The target was calmodulin from Hexamita inflata.

Target sequence: MSYSKILFEKYDTNKDLKLQIDEVEKSLIDLGKSYTKQEIAILIKAFDENDNGALEFEEFDQLCYAVEQIGSMQLEEVLFYRADKDRNGTIDQDEYLDLMIKMKLQYSKEQLLKFAKGICGDDVEIEPQQFKTIVRTIKSATK

Starting minibinder sequence: SKEYMLRLIEELFRRGLPDYPEVQREHMERIKGFEKDSLIAIAVDIRIRVDRGERVSPEEAERYIDRAQ

Computed backbone of the complex, before any changes:
Amino acid sequence: MSYSKILFEKYDTNKDLKLQIDEVEKSLIDLGKSYTKQEIAILIKAFDENDNGALEFEEFDQLCYAVEQIGSMQLEEVLFYRADKDRNGTIDQDEYLDLMIKMKLQYSKEQLLKFAKGICGDDVEIEPQQFKTIVRTIKSATK
Amino acid sequence: SKEYMLRLIEELFRRGLPDYPEVQREHMERIKGFEKDSLIAIAVDIRIRVDRGERVSPEEAERYIDRAQ
Repeated sequence: MSYSKILFEKYDTNKDLKLQIDEVEKSLIDLGKSYTKQEIAILIKAFDENDNGALEFEEFDQLCYAVEQIGSMQLEEVLFYRADKDRNGTIDQDEYLDLMIKMKLQYSKEQLLKFAKGICGDDVEIEPQQFKTIVRTIKSATK
Repeated sequence: SKEYMLRLIEELFRRGLPDYPEVQREHMERIKGFEKDSLIAIAVDIRIRVDRGERVSPEEAERYIDRAQ
């Protein structure tokens, strides 16, 4: 039995086969990771394929894998890993746009593409550092 | 806020174009009237370079500003 399955069973206390924000937070603490509640909410949104506000086991397993295998995890690195479905170290424009829209950053596809225009204009793949920069800058603008 | 973005870009210009204070000043005056989305785009383009420890030429900075309009 994988450690993610052990954690899922431990913290799914009402046995509804989903982990809510507080349960995900406790699980990540057991993995040695401490995120703020706001960061946990963003992680859930990024891994919540069904948009139901909680993580089912497959989604939680993917989050645990990202957190454990990549080492020290800034939020932006986990988000990049989530968007990089092919695990080739870059994400394409469509992957970038899909992730950013799912996070409900209140920007249109046109605006998000504008924010990445120097990178995306000629089939440029987005690298981890570039993605981190875009996310940090957009988050700064909303505050 | 738009004000925060202008301060961020000013700092990025100081780090990316340290030898060109007049260019920095000129560009800051030009972009004060830009929409927030345009300022975000400029900041991303410059920050990507600066975070790598790179400098930005006056021509590159002007291109980023032109592209964001």

All structures and outcomes here were computed rather than measured, so any statement about binding is a prediction from a modelled interface.

## Trial 1: Asp37Val/Arg52Lys

On the binder's third helix, Asp37 hydrogen-bonded to the target's Gln111, and Arg52 formed a salt bridge with its Glu127. The variant scored above the starting design and became the incumbent. Val37 packed against target Tyr107, Gln111 and Phe115, while Lys52 made no lasting contact. A nonpolar side chain probably suited this aromatic patch well enough to outweigh the lost polar bonds.

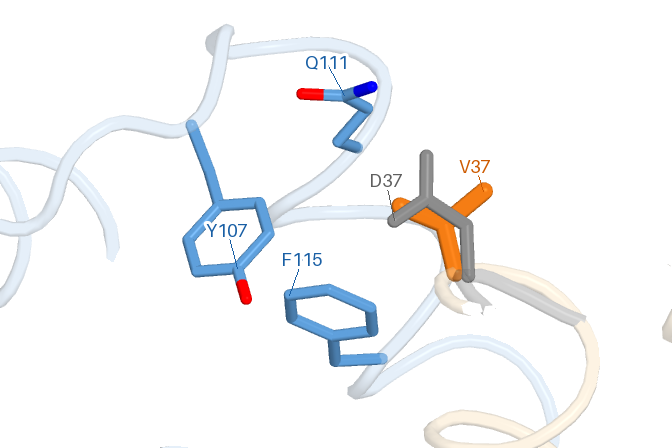
Asp37Val beside Tyr107, Gln111 and Phe115, with the old side chain gray, the new one orange and target residues blue. Here and below, any dashes link polar atoms that lie close in one sampled model; the discussion ignores those that don't recur across predictions.

## Trial 2: Ser38Gly/Arg47Glu

Ser38 hydrogen-bonded to the target's Lys114; Arg47 lay against its Thr133 and hydrogen-bonded to Thr137. Predicted affinity decreased sharply. Glu47 and the binder's Asp51 both paired with target Arg136, but both hydrogen bonds disappeared. Glycine may also have weakened the helix.

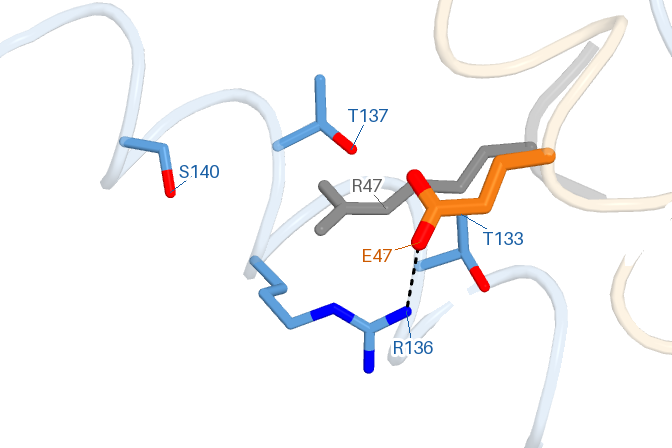
Arg47Glu with target Thr133, Arg136 and Thr137.

## Trial 3: Val37Trp/Arg47Asn

These replacements removed the valine on the target's aromatic patch and the arginine beside its two threonines. The variant was far inferior by the score. Asn47 kept both threonine contacts, whereas Trp37 traded target Tyr107 and Phe115 for Lys114, suggesting that the indole was too bulky for valine's place.

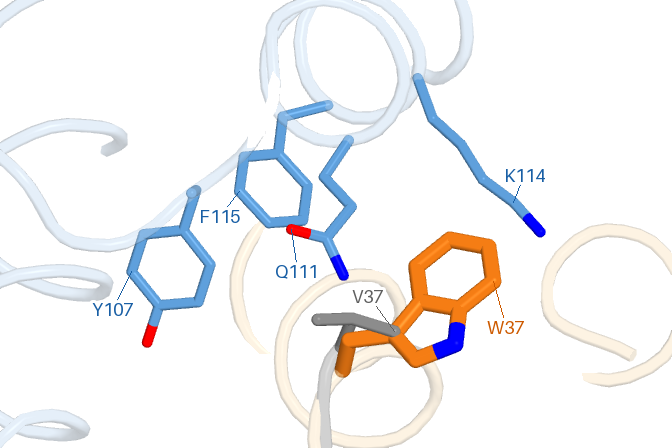
Val37Trp with target Tyr107, Gln111, Lys114 and Phe115.

## Trial 4: Val37Gln/Val44Phe/Asp45Leu/Arg47Thr

Alongside positions 37 and 47, this trial changed Val44, which packed on target Ile134 and Thr137, and Asp45, which grazed Gly118 and Ile119. It scored far below the incumbent, and no reliable pose emerged. Phenylalanine may have crowded the centre of the interface, but the replacements could not be judged separately.

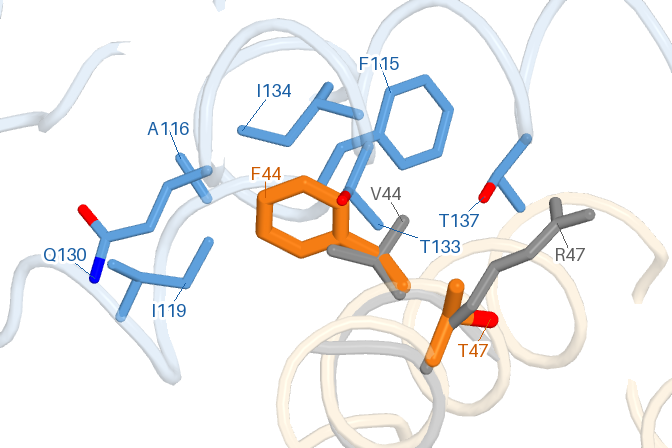
Val44Phe/Arg47Thr laid onto the earlier pose, near target Phe115, Thr133, Ile134 and Thr137.

## Trial 5: Ser38Ala/Asp51Glu

Ser38 supplied the hydrogen bond to target Lys114, and Asp51 only brushed target Thr133. The pair was predicted to destabilize the complex greatly, leaving the binder's placement uncertain. Both variants lacking Ser38 had fared badly, hinting that its hydroxyl mattered, although neither changed it alone.

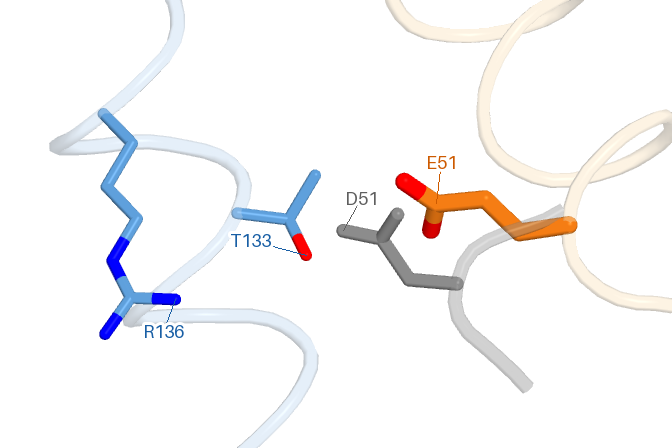
Asp51Glu with target Thr133 and Arg136.

## Trial 6: Tyr4Met/Val44Thr

Tyr4, on the binder's first helix, rested on target Ser140, while Val44 sat against Ile134 and Thr137. Predicted affinity fell steeply, with no dependable pose. Threonine resembles valine in shape, so the cost may have come from putting a hydroxyl into a nonpolar site.

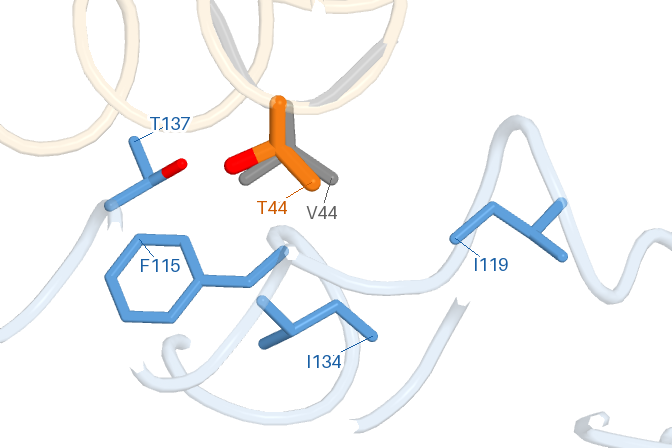
Val44Thr laid onto the earlier pose, among target Phe115, Ile119, Ile134 and Thr137.

## Trial 7: Lys36Glu/Val44Ile/Asp45Met/Asp51Glu

Val44 packed on target Ile134 and Thr137. The others made only glancing contacts with the target: Lys36 with Tyr107 and Ala141, Asp45 with Gly118 and Ile119, and Asp51 with Thr133. The variant was superior by the score, and all four replacements were carried forward.

Ile44 additionally reached target Phe115 and Ile119, and Met45 settled on Gly118. Glu51 hydrogen-bonded to Thr133 and paired with Arg136, while Glu36 remained peripheral. Fuller hydrophobic packing and a longer acid plausibly both helped. Asp51Glu's presence here also cast more suspicion on Ser38Ala in trial 5.

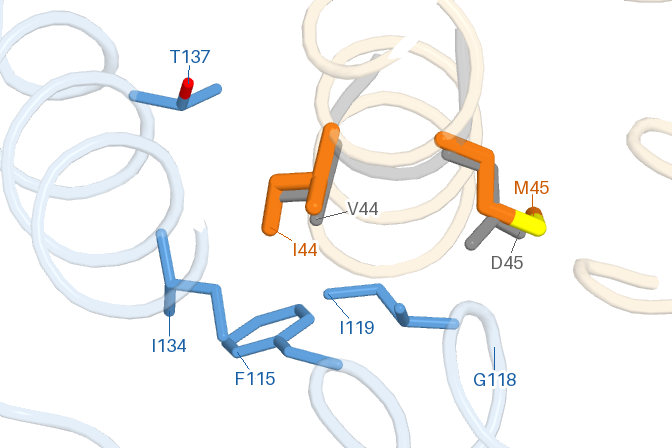
Val44Ile/Asp45Met with target Phe115, Gly118, Ile119, Ile134 and Thr137.

## Trial 8: Tyr4Met/Glu22Ala

Tyr4 lay against target Ser140 and Lys143; Glu22, on the second helix, had no stable target contact. The variant scored level with the incumbent, which was kept. Met4 only skimmed those residues, and the binder's Ser1 lost its bonds to Lys143, while its Met5 gained Ser140. This tolerance pointed to Val44Thr as the likelier liability in trial 6.

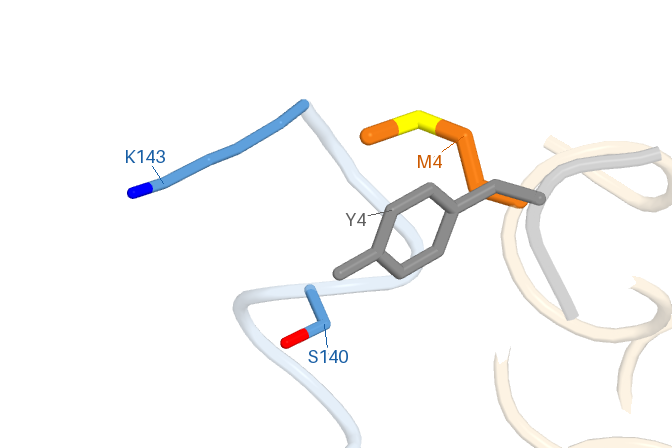
Tyr4Met with target Ser140 and Lys143.

## Trial 9: Ile40Thr/Ala41Asp/Ile44Tyr/Ile48Leu

The three isoleucines covered much of the target's site: Ile40 on Tyr107, Phe115 and Ala141, Ile44 on the hydrophobic centre, and Ile48 on Ile119, Gln130 and Thr133. Ala41 grazed target Lys114 and Phe115. The result was far inferior by the score and could not be placed reliably. Polarity at 40 and bulk at 44 were plausible causes.

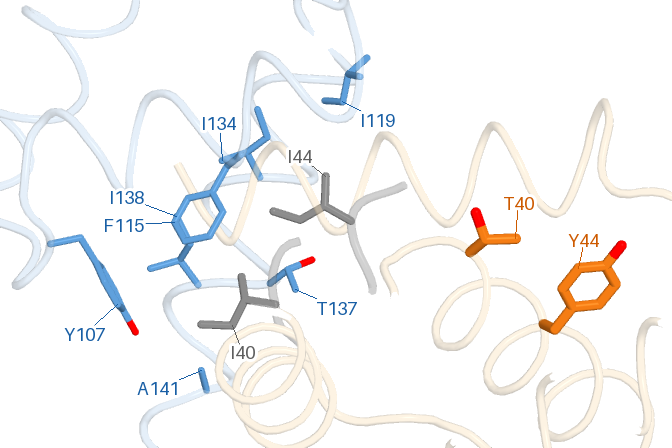
Ile40Thr/Ile44Tyr laid onto the earlier pose, near target Tyr107, Phe115, Ile119 and Ile134.

## Trial 10: Ile31Leu/Ala41Leu

Ile31, on the second helix, made no lasting target contact, and Ala41 lightly touched target Lys114 and Phe115. Predicted affinity was essentially unchanged, so neither replacement was kept. Leu41 packed against both residues, but the binder's Ala68 lost its backbone hydrogen bond to Lys114, perhaps cancelling the gain.

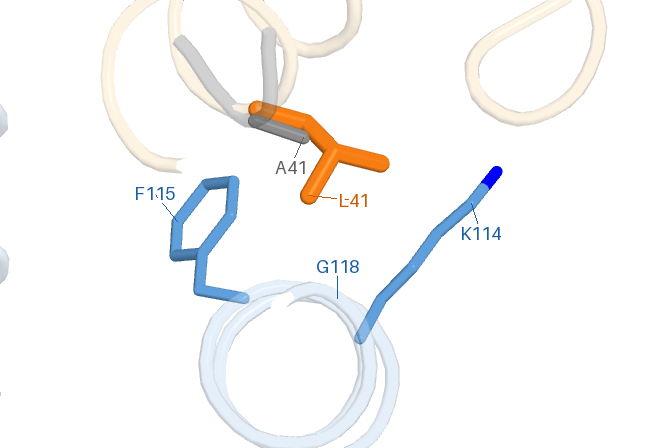
Ala41Leu with target Lys114, Phe115 and Gly118.

## Trial 11: Glu51Asp/Gln69Glu

Glu51 engaged target Thr133 and Arg136, and the C-terminal Gln69 brushed target Lys114. The variant scored about the same, and the incumbent stayed. Asp51 kept the salt bridge without the hydrogen bond, and Glu69 remained marginal. Either acid seemed adequate at 51 here.

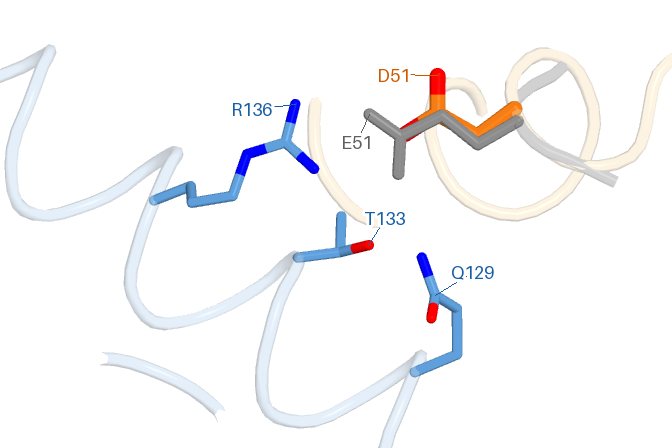
Glu51Asp with target Gln129, Thr133 and Arg136.

## Trial 12: Glu36Asp/Ile48Leu

Glu36 skimmed target Tyr107 and Ala141, while Ile48 packed on Ile119, Gln130 and Thr133. The score hardly distinguished this variant from the incumbent, which remained. Asp36 lost contact, but Leu48 retained all of isoleucine's partners, so that replacement was unlikely to explain trial 9.

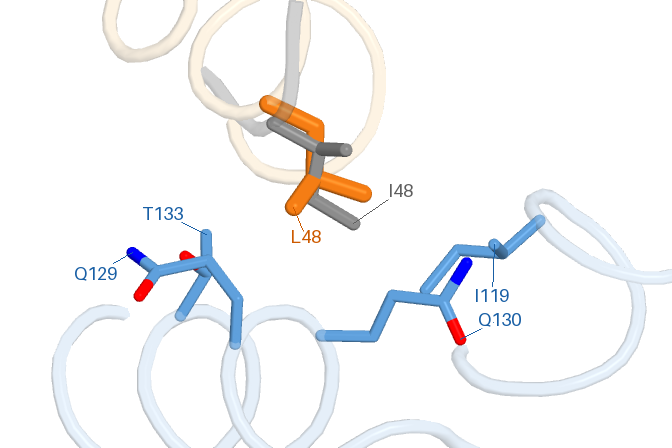
Ile48Leu with target Ile119, Gln130 and Thr133.

## Trial 13: Ala41Glu/Ile48Ala

Ala41 sat at the edge of target Lys114 and Phe115, and Ile48 spanned Ile119, Gln130 and Thr133. Together the replacements were predicted to stabilize the complex, giving a new incumbent.

Glu41 packed on both neighbours and formed a salt bridge with Lys114. Ala48 touched only Ile119, and the binder's Glu51 gained a hydrogen bond to target Gln129, although Arg67 and Ala68 on the fourth helix lost theirs. Since leucine at 41 had added packing without benefit, charge pairing may have mattered, but the smaller residue at 48 could also have eased the fit.

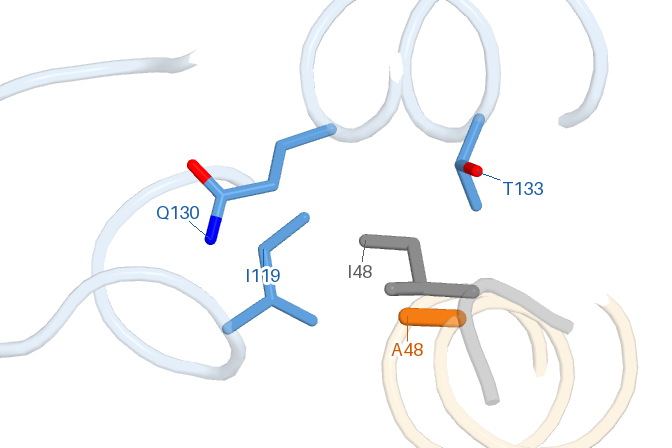
Ile48Ala with target Ile119, Gln130 and Thr133.

## Trial 14: Tyr4Ile/Ile9Ala/Glu36Lys/Met45Ala

Tyr4 packed on target Ser140 and Lys143, Met45 covered Gly118 and Ile119, and Glu36 grazed Ala141; Ile9 had no persistent target contact. Predicted affinity decreased greatly, and no trustworthy pose was found. Shortening Met45 presumably removed useful packing, while Ile9Ala may have loosened the binder's own fold.

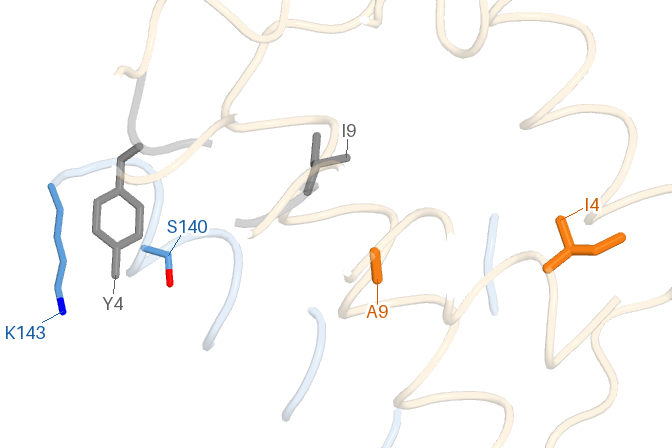
Tyr4Ile/Ile9Ala laid onto the earlier pose, with target Ser140 and Lys143.

## Trial 15: Val37Lys/Arg47Lys

Val37 rested on target Tyr107 and Gln111, and Arg47 still met Thr133 and Thr137. The variant scored far below the incumbent, with its pose unresolved. Lysine at 37 would have put a charge on the aromatic patch near target Lys114, a probable penalty.

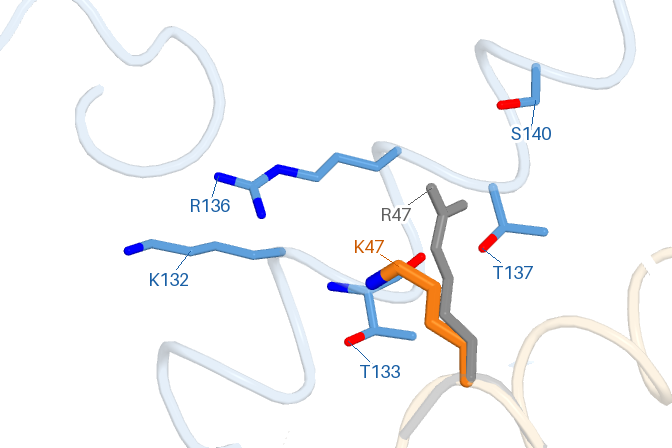
Arg47Lys laid onto the earlier pose, near target Thr133, Arg136 and Thr137.

## Trial 16: Leu8Met/Arg47Asp

Leu8, on the first helix, brushed target Thr137 and Ser140, and Arg47 hydrogen-bonded to Thr137. Predicted affinity held steady, leaving the incumbent in place. Met8 stayed marginal, and Asp47 kept only the packing on target Thr133. Arginine thus appeared dispensable, suggesting that the accompanying replacements drove the losses in trials 2, 3, 4 and 15.

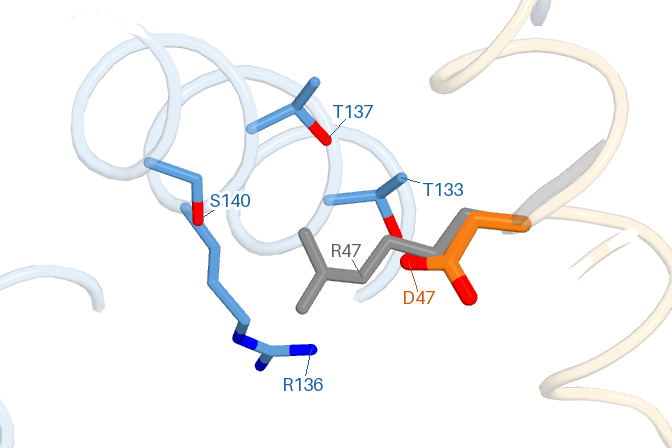
Arg47Asp with target Thr133, Arg136 and Thr137.

## Trial 17: Tyr4Phe/Ala48Arg

Tyr4 contacted target Ser140 and Lys143, and Ala48 touched Ile119. The pair was predicted to destabilize the complex markedly. Phe4 kept only Lys143, while Arg48 still packed on Ile119 without finding a salt bridge. The contacts did not explain so large a loss, though an unpaired charge beside a hydrophobic residue may have contributed.

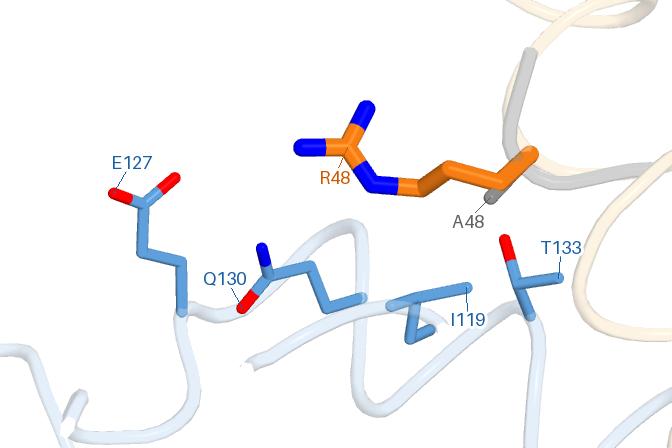
Ala48Arg with target Ile119, Glu127, Gln130 and Thr133.

## Trial 18: Glu36Trp/Glu51Asn

Glu36 lay at the fringe of target Ala141, and Glu51 hydrogen-bonded to Gln129 and Thr133. By the score, the variant was far inferior. Trp36 hydrogen-bonded to target Tyr107 and packed on Ala141, but the binder's Ser1 lost its backbone bonds to Ala141 and Lys143, and Asn51 merely grazed Thr133. Tryptophan may have displaced the N-terminus while asparagine weakened the opposite end of the interface.

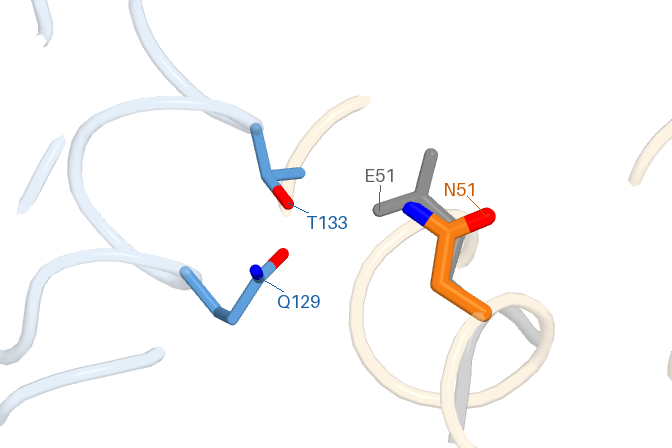
Glu51Asn with target Gln129 and Thr133.

## What the target wants

The best design came from trial 13. It carried Lys36Glu/Asp37Val/Ala41Glu/Val44Ile/Asp45Met/Ile48Ala/Asp51Glu/Arg52Lys and scored far above the start, with a confidently modelled interface.

Final sequence: SKEYMLRLIEELFRRGLPDYPEVQREHMERIKGFEEVSLIEIAIMIRARVEKGERVSPEEAERYIDRAQ

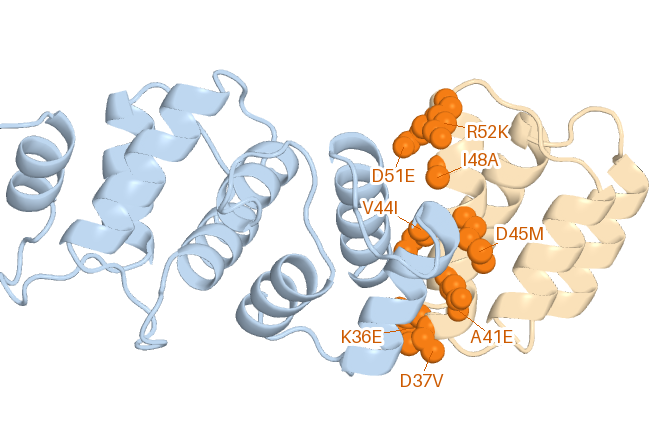
The final complex, with the target pale blue, the binder pale orange and side chains that differ from the start as orange spheres.

The predictions favor a binder whose third helix lays aliphatic side chains on the target's hydrophobic surface: Val37 by Tyr107, Ile40 and Ile44 around Phe115 and Ile134, and Met45 over Gly118 and Ile119. At the edges they favor Glu41 paired with target Lys114, serine retained at 38, and an acid at 51 near target Gln129, Thr133 and Arg136. Position 48 suits alanine and accommodates larger aliphatics, while 47 appears more permissive. The binder's N-terminus adds backbone bonds to target Ala141 and Lys143.

The predictions argue against polar or aromatic residues at 37 and 44, a polar residue at 40, arginine at 48 and tryptophan at 36. These preferences are inferences, since every trial combined replacements.